The target is a UspA domain-containing protein from cucumber, Cucumis sativus. Its site spreads over helices, loops and a strand, mixing aromatic side chains with polar and charged ones. Every structure and binding effect described here was computed, not measured.

Target sequence: MATEEKQVIVIGVDDSEYATYALEWTLDHFFSSTPNPPFKLVVVYAKPFPDVFVGVGGPGMIVGSAGSYQFLNEDLKKKAALVIATARGICESKSVNDVKYEVDEGDARYVLCQAVEKHNASMLVVGSHGYGALKRAFLGSVSDYCAHQASCTVMIVKKLKTKEG

Starting minibinder, 79 residues: DDDDDEFLTLKGVKKFLKSVAKELDTDFPKVFSEDFVQSVKNRMKQWKFQGMSKKAILKKARAYAKKFARAVMKELAAQ

This is the structural model for those sequences.
Amino acid sequence: MATEEKQVIVIGVDDSEYATYALEWTLDHFFSSTPNPPFKLVVVYAKPFPDVFVGVGGPGMIVGSAGSYQFLNEDLKKKAALVIATARGICESKSVNDVKYEVDEGDARYVLCQAVEKHNASMLVVGSHGYGALKRAFLGSVSDYCAHQASCTVMIVKKLKTKEG
Amino acid sequence: DDDDDEFLTLKGVKKFLKSVAKELDTDFPKVFSEDFVQSVKNRMKQWKFQGMSKKAILKKARAYAKKFARAVMKELAAQ
């Protein structure tokens, strides 16, 4: 008997191996492991702002920062679409189809915390790294920030290292 | 006149950016694309989430929008 509204899990993704691992881990442990999971999943990618003052170049670039803005933003949109498509493929491969996919513009630290509030999420899932973090750092800046600032339970999924002896 | 969240809506941001275009003696659609309008909205929301006051957000957004619009106007003048 499902008499209660399902709780929402928000998961932050990007194009890193840490995000892929975190998504697969979450699906395996909270969704695919039961025929009626008590959660809804919202997948969120934080698309960076097109910062026209970082300096960009490319074929057909027009003089000035305005042309750079449009070009950069289109590339960022294309990357966002690819990240979402990858996440969708993973979810579908595990027969988890009741998933909302979102792209929100901004710094991932704030985008993910805002997504928690927007969806009244019970849990935020992030990988231990990603968003440009150094592999050897203990936590990336996004996961560290979210652990301190998100208004719900935060699960940081660490990719287990498999080392040769 | 204390509509604190109206300025974070798409309509509020467009009204704000129209005032920026008027200050620079140019037309809103010449300098501000719909993508840019959405980006300014998202920047303002992020700044509010970071704890910035409405006054500080509008000041920072105006400086940013003016810098961008001037770059567009320079580009158009060079064509």

The binder's third helix ran past target Y69, F49, E105 and Y110, while its fourth lay near target F53, A66 and Y69. Both chains have an F49, so I specify which is meant. Mutations always refer to the binder.

The first candidate was D35->E + F36->M. In helix 3, D35 hydrogen-bonded to target N73 and paired with K77, close to the like-charged E74, while F36 rested on target Y69. Built from the starting design, the variant was the weaker binder in prediction. Both replacements kept those partners, so the contacts explained little, though methionine may have covered the tyrosine less well than a ring.

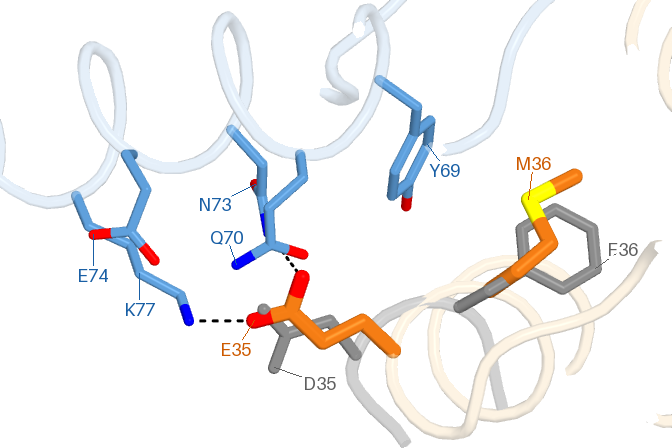
D35->E + F36->M beside target Y69, N73, E74 and K77, with old side chains gray, new ones orange and target residues blue. Here and below, any dashes link polar atoms that lie close in one sampled model; the text follows the consensus of the predictions, so the two can differ.

In S33->P + Q50->F, the loop serine had no regular partner, and Q50 in helix 3 lay hydrogen-bonded against target Y110. The binder ended up with better predicted binding and became the running best. P33 reached target A66 and Q70, while F50 spread across target D107, R109, Y110 and Y145. A ring suits tyrosines and the flat face of arginine, and proline can stiffen a loop, so either could have helped.

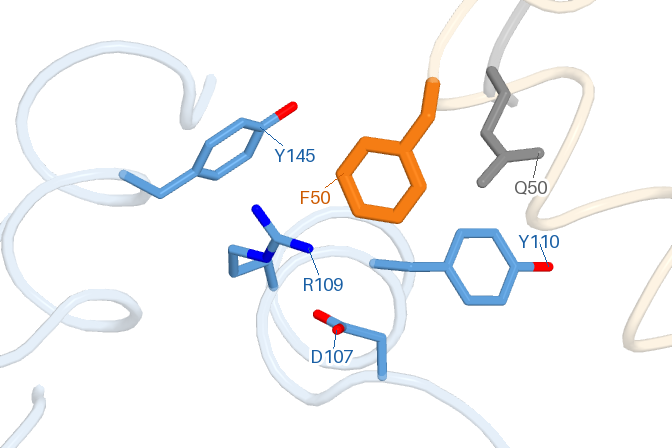
Q50->F among target D107, R109, Y110 and Y145.

Y64->E + V72->A changed helix 4, where Y64 leaned on target F53 and V72 on target S65. Engineered into the running best, the pair preserved modelled binding and was not kept. E64 had no lasting contact and A72 only grazed target G64, suggesting that the old contacts contributed little.

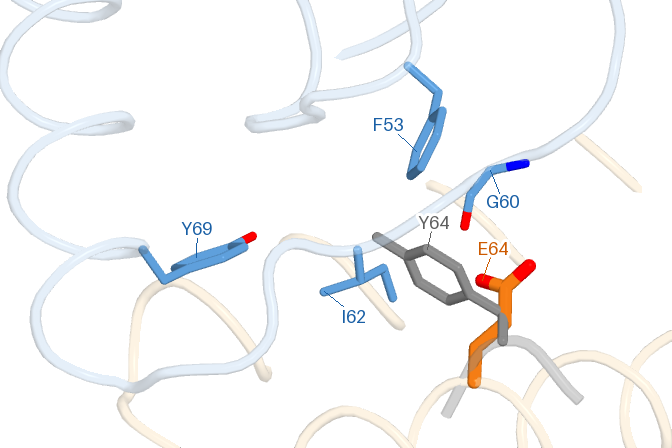
Y64->E near target F53 and Y69.

K45->Y + A71->F replaced residues in helices 3 and 4 that just brushed target Y110 and G64, respectively. With both applied, expected binding was reduced. Y45 still hardly reached Y110, while F71 settled against target F53 and M61. That added packing brought no net benefit, for reasons the contacts left unclear.

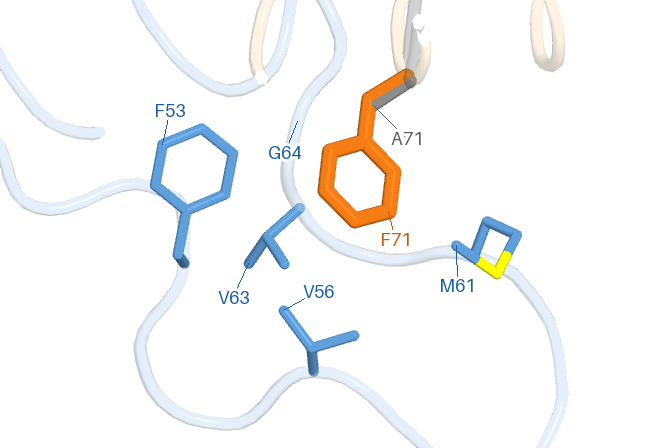
A71->F near target F53, M61 and G64.

F49->K + F50->M altered adjacent binder rings: F49 touched target Y110, C113 and Y145, and F50 touched target D107, R109, Y110 and Y145. This variant was predicted to be much the weaker binder. M50 kept its partners, but K49 retained only Y110, and binder D35 lost its polar links. Lysine probably suited this greasy patch poorly, although its effect was not isolated.

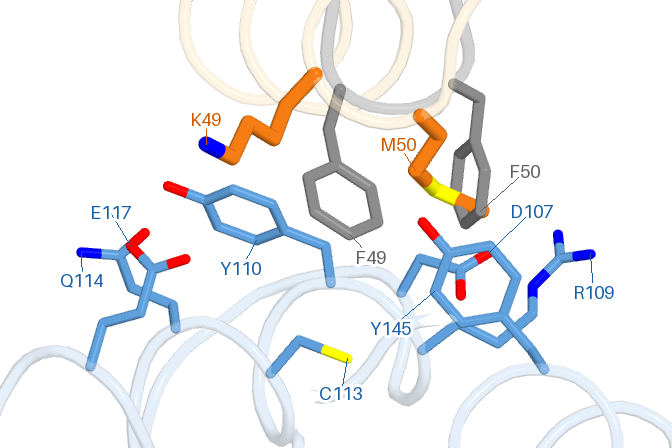
F49->K + F50->M beside target R109, Y110, C113 and Y145.

Next came Q46->R + E75->S. Q46 in helix 3 touched target F49, D107 and Y110 and hydrogen-bonded to the D107 backbone; E75 in helix 4 touched target G64 and hydrogen-bonded to S65. The binder ended up far worse in the prediction. R46 formed a salt bridge with D107 but left target F49, and S75 bonded to the G64 backbone instead of S65. An exposed ion pair may have been poor compensation for what was lost.

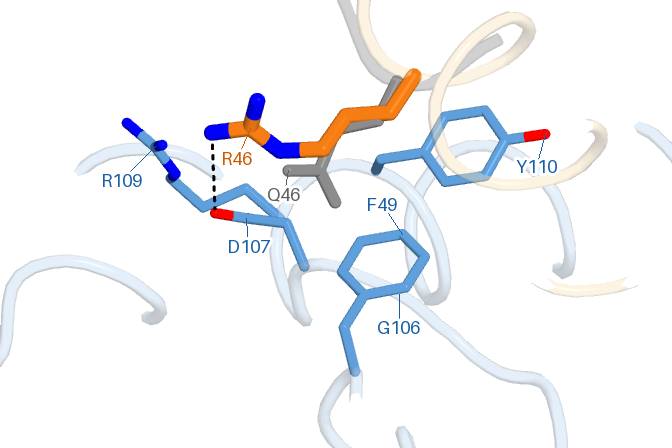
Q46->R near target F49, D107 and Y110.

K45->Y + Y64->F changed the lysine skimming target Y110 and the tyrosine on target F53. Together they loosened computed binding. Y45 again made little contact, and F64 lost hold of F53. Since losing that contact had been tolerated earlier, suspicion fell on Y45, but it was never tested alone.

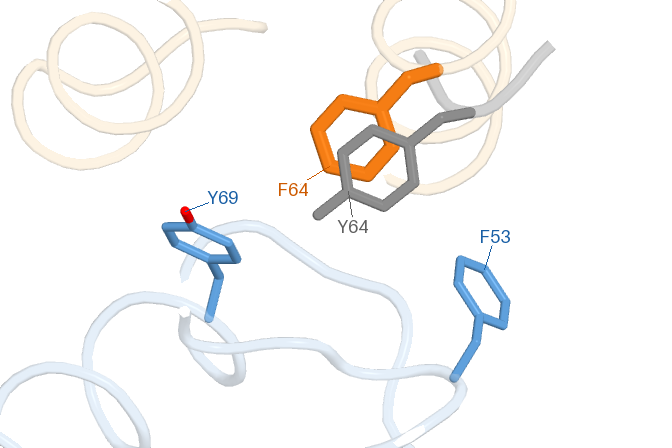
Y64->F near target F53 and Y69.

P33->S + F50->M replaced the proline on target A66 and Q70 and the ring between target D107, R109, Y110 and Y145. With these applied, predicted binding was reduced. Neither new residue held a consistent contact, and binder F49 lost target Y145. This supported the earlier pair of mutations without separating their contributions.

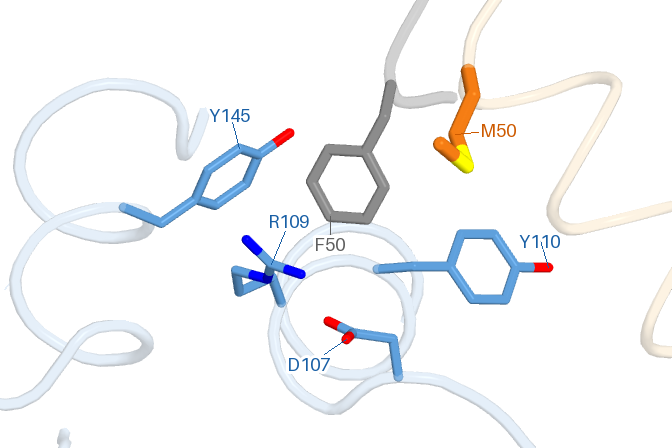
F50->M among target D107, R109, Y110 and Y145.

N42->M changed a helix 3 residue that sat against target F49 and hydrogen-bonded to target E105. The variant was the weaker binder in the model. Methionine kept the packing but could not donate a hydrogen bond to the carboxylate, the likeliest cause.

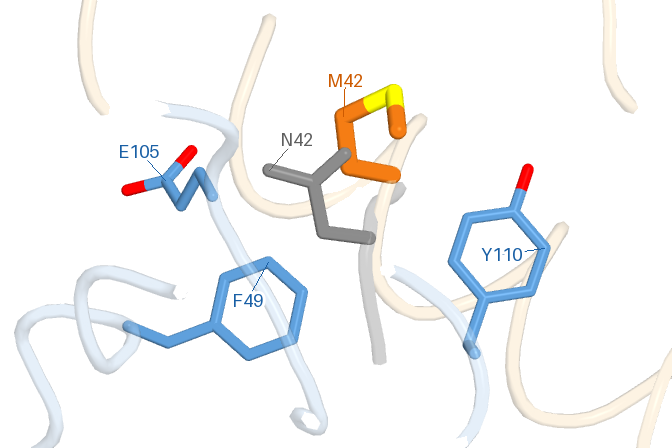
N42->M near target F49 and E105.

Q46->V + M73->K revisited the glutamine between target F49, D107 and Y110 and changed a helix 4 methionine with no persistent target contact. The binder ended up with stronger predicted binding and became the running best. V46 gave up the backbone hydrogen bond but stayed against target F49 and Y110, and binder K45 now rested on Y110 too, though binder F50 left it. A compact hydrophobe plausibly suited those rings. K73 still had no target partner, but could have acted indirectly.

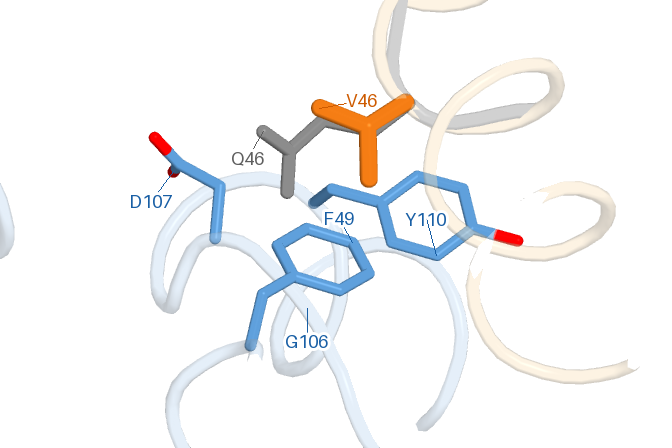
Q46->V near target F49, D107 and Y110.

V46->I + F49->Y enlarged the valine between target F49 and Y110 and the binder ring on target Y110, C113 and Y145. The pair preserved expected binding and was not carried forward. I46 also reached target G106 and D107, while Y49 hydrogen-bonded to Y145 but lost C113. Gains and losses may have cancelled.

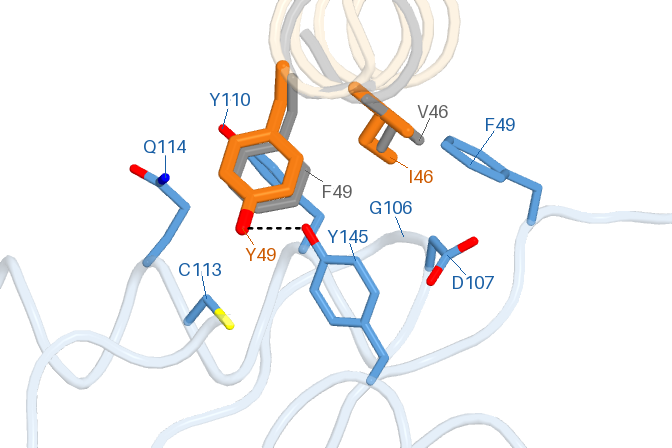
V46->I + F49->Y beside target F49, Y110, C113 and Y145.

K67->A shortened a helix 4 lysine lying on target F53. With it applied, modelled binding was maintained, and the running best stood. Alanine lost that contact while others rearranged, again suggesting that F53 was a dispensable partner.

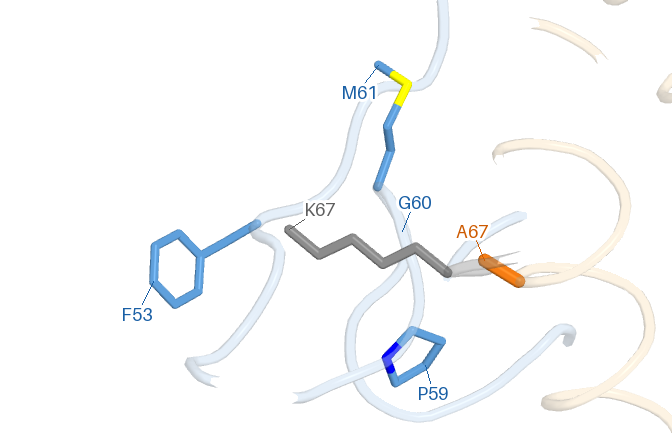
K67->A near target F53 and M61.

F68->Q replaced a helix 4 ring against target V52 and Y69. The variant was predicted to be the stronger binder and became the running best. The pose shifted, with Q68 lying against target S68 and hydrogen-bonding to target Q70 and the Y69 backbone. Binder D35 also exchanged its bond to target N73 for one to Q70. An amide can both donate and accept hydrogen bonds, which probably suited this polar edge.

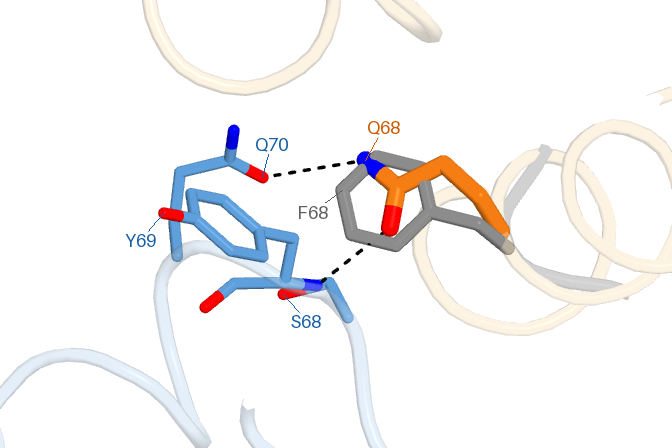
F68->Q beside target S68, Y69 and Q70, with the old binder laid onto the new pose.

As for F36->I, which replaced the ring on target Y69, the binder ended up with far worse computed binding. I36 still touched Y69, but the pose moved, breaking hydrogen bonds from binder D35 to target Q70 and from binder S39 to target E105. The flat ring probably helped seat the helix in a way the branched chain could not.

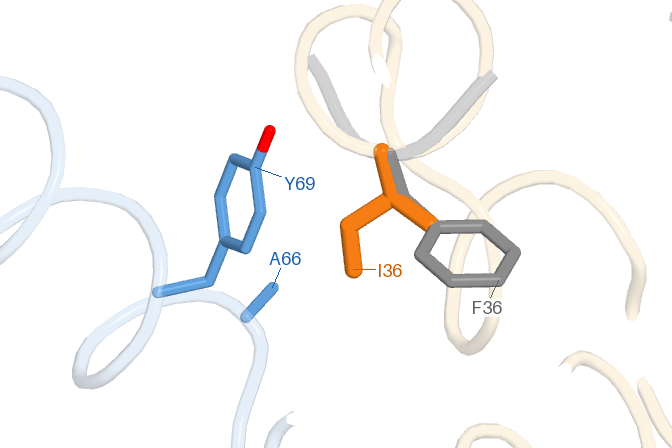
F36->I near target A66 and Y69, with the old binder laid onto the new pose.

F50->M + A71->V changed the ring on target D107, R109 and Y145 and the alanine now against target G67 and S68. The pair sharply loosened predicted binding. M50 lost Y145, while V71 kept the same neighbours. Poorer coverage by methionine, crowding by valine, or both could have been responsible.

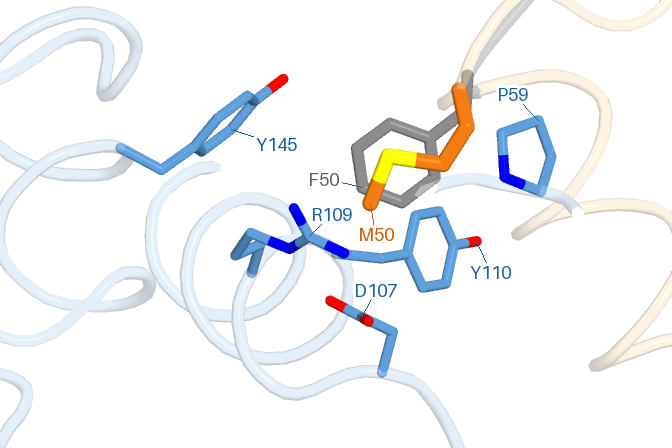
F50->M near target D107, R109 and Y145.

S39->R changed a helix 3 serine tucked against target Y69 and hydrogen-bonded to target E105. With it applied, expected binding was greatly reduced. No reliable pose emerged, so the reason was uncertain, but arginine may have been too bulky despite the nearby negative charge.

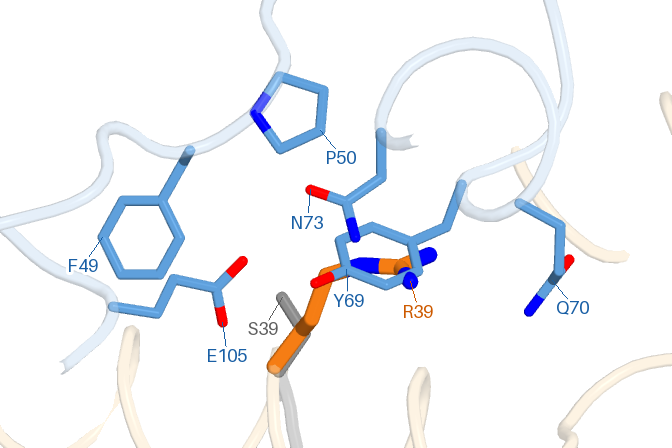
S39->R near target F49, Y69 and E105, with the variant laid onto the earlier design's pose.

F50->R altered only the ring on target D107, R109 and Y145. The variant was by far the weaker binder in prediction and could not be placed with confidence. Arginine might have paired with D107, but I suspect lost ring packing and repulsion from R109 outweighed that.

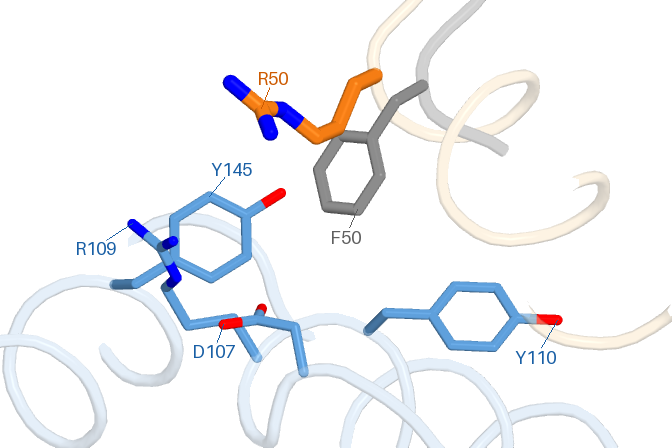
F50->R among target D107, R109 and Y145.

F36->W + R43->A changed the helix 3 residues resting on target Y69 and F49, respectively. The binder ended up with much poorer modelled binding. Both kept their partners, but the pose shifted, and binder Q68 lost target S68 and its bond to the Y69 backbone. A larger ring or a shorter side chain at 43 could each have unseated the helix.

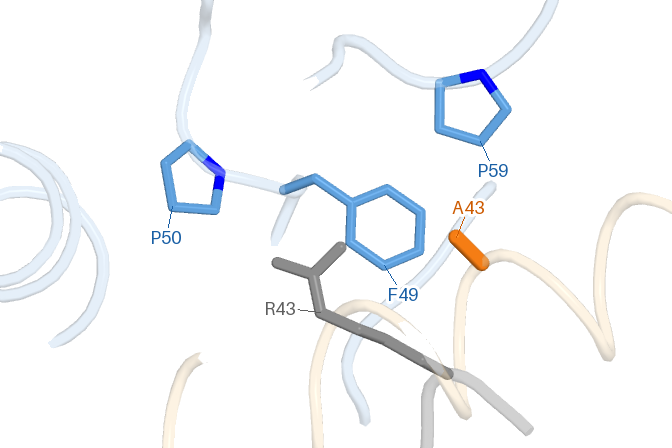
R43->A near target F49 and P50.

The overall best carried S33->P, Q46->V, Q50->F, F68->Q and M73->K. It had a confidently modelled interface and was predicted to bind far better than the start.

Final sequence: DDDDDEFLTLKGVKKFLKSVAKELDTDFPKVFPEDFVQSVKNRMKVWKFFGMSKKAILKKARAYAKKQARAVKKELAAQ

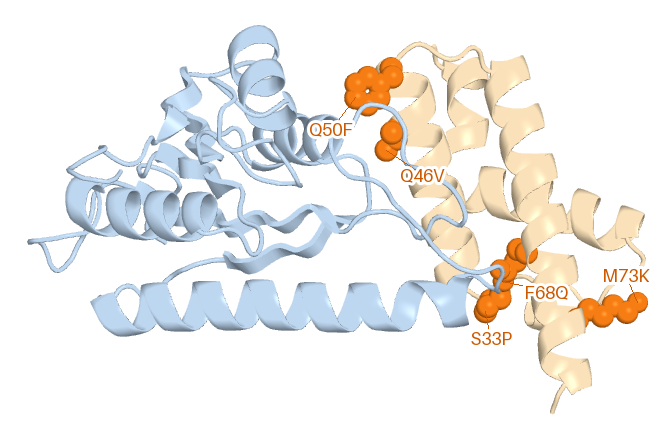
The final complex, target pale blue and binder pale orange, with side chains that differ from the start as orange spheres.

For this target, the predictions favor an interface carried by binder helix 3. They favor phenylalanine at 36 against target Y69, a compact hydrophobe at 46 between target F49 and Y110, an aromatic at 49 against target Y110 and Y145, and phenylalanine at 50 over target D107, R109 and Y145. Small polar side chains at 39 and 42 suit target E105, and glutamine at 68 suits the edge formed by target S68, Y69 and Q70. Proline at 33 and lysine at 73 belonged to favored pairs but were never isolated, while contacts with target F53 seemed expendable.

The single mutations argue against isoleucine at 36, arginine at 39 or 50, and methionine at 42. With less certainty, because they came in pairs, the predictions also discourage methionine or tryptophan at 36, alanine at 43, tyrosine at 45, arginine at 46, lysine at 49, methionine at 50 and added bulk at 71.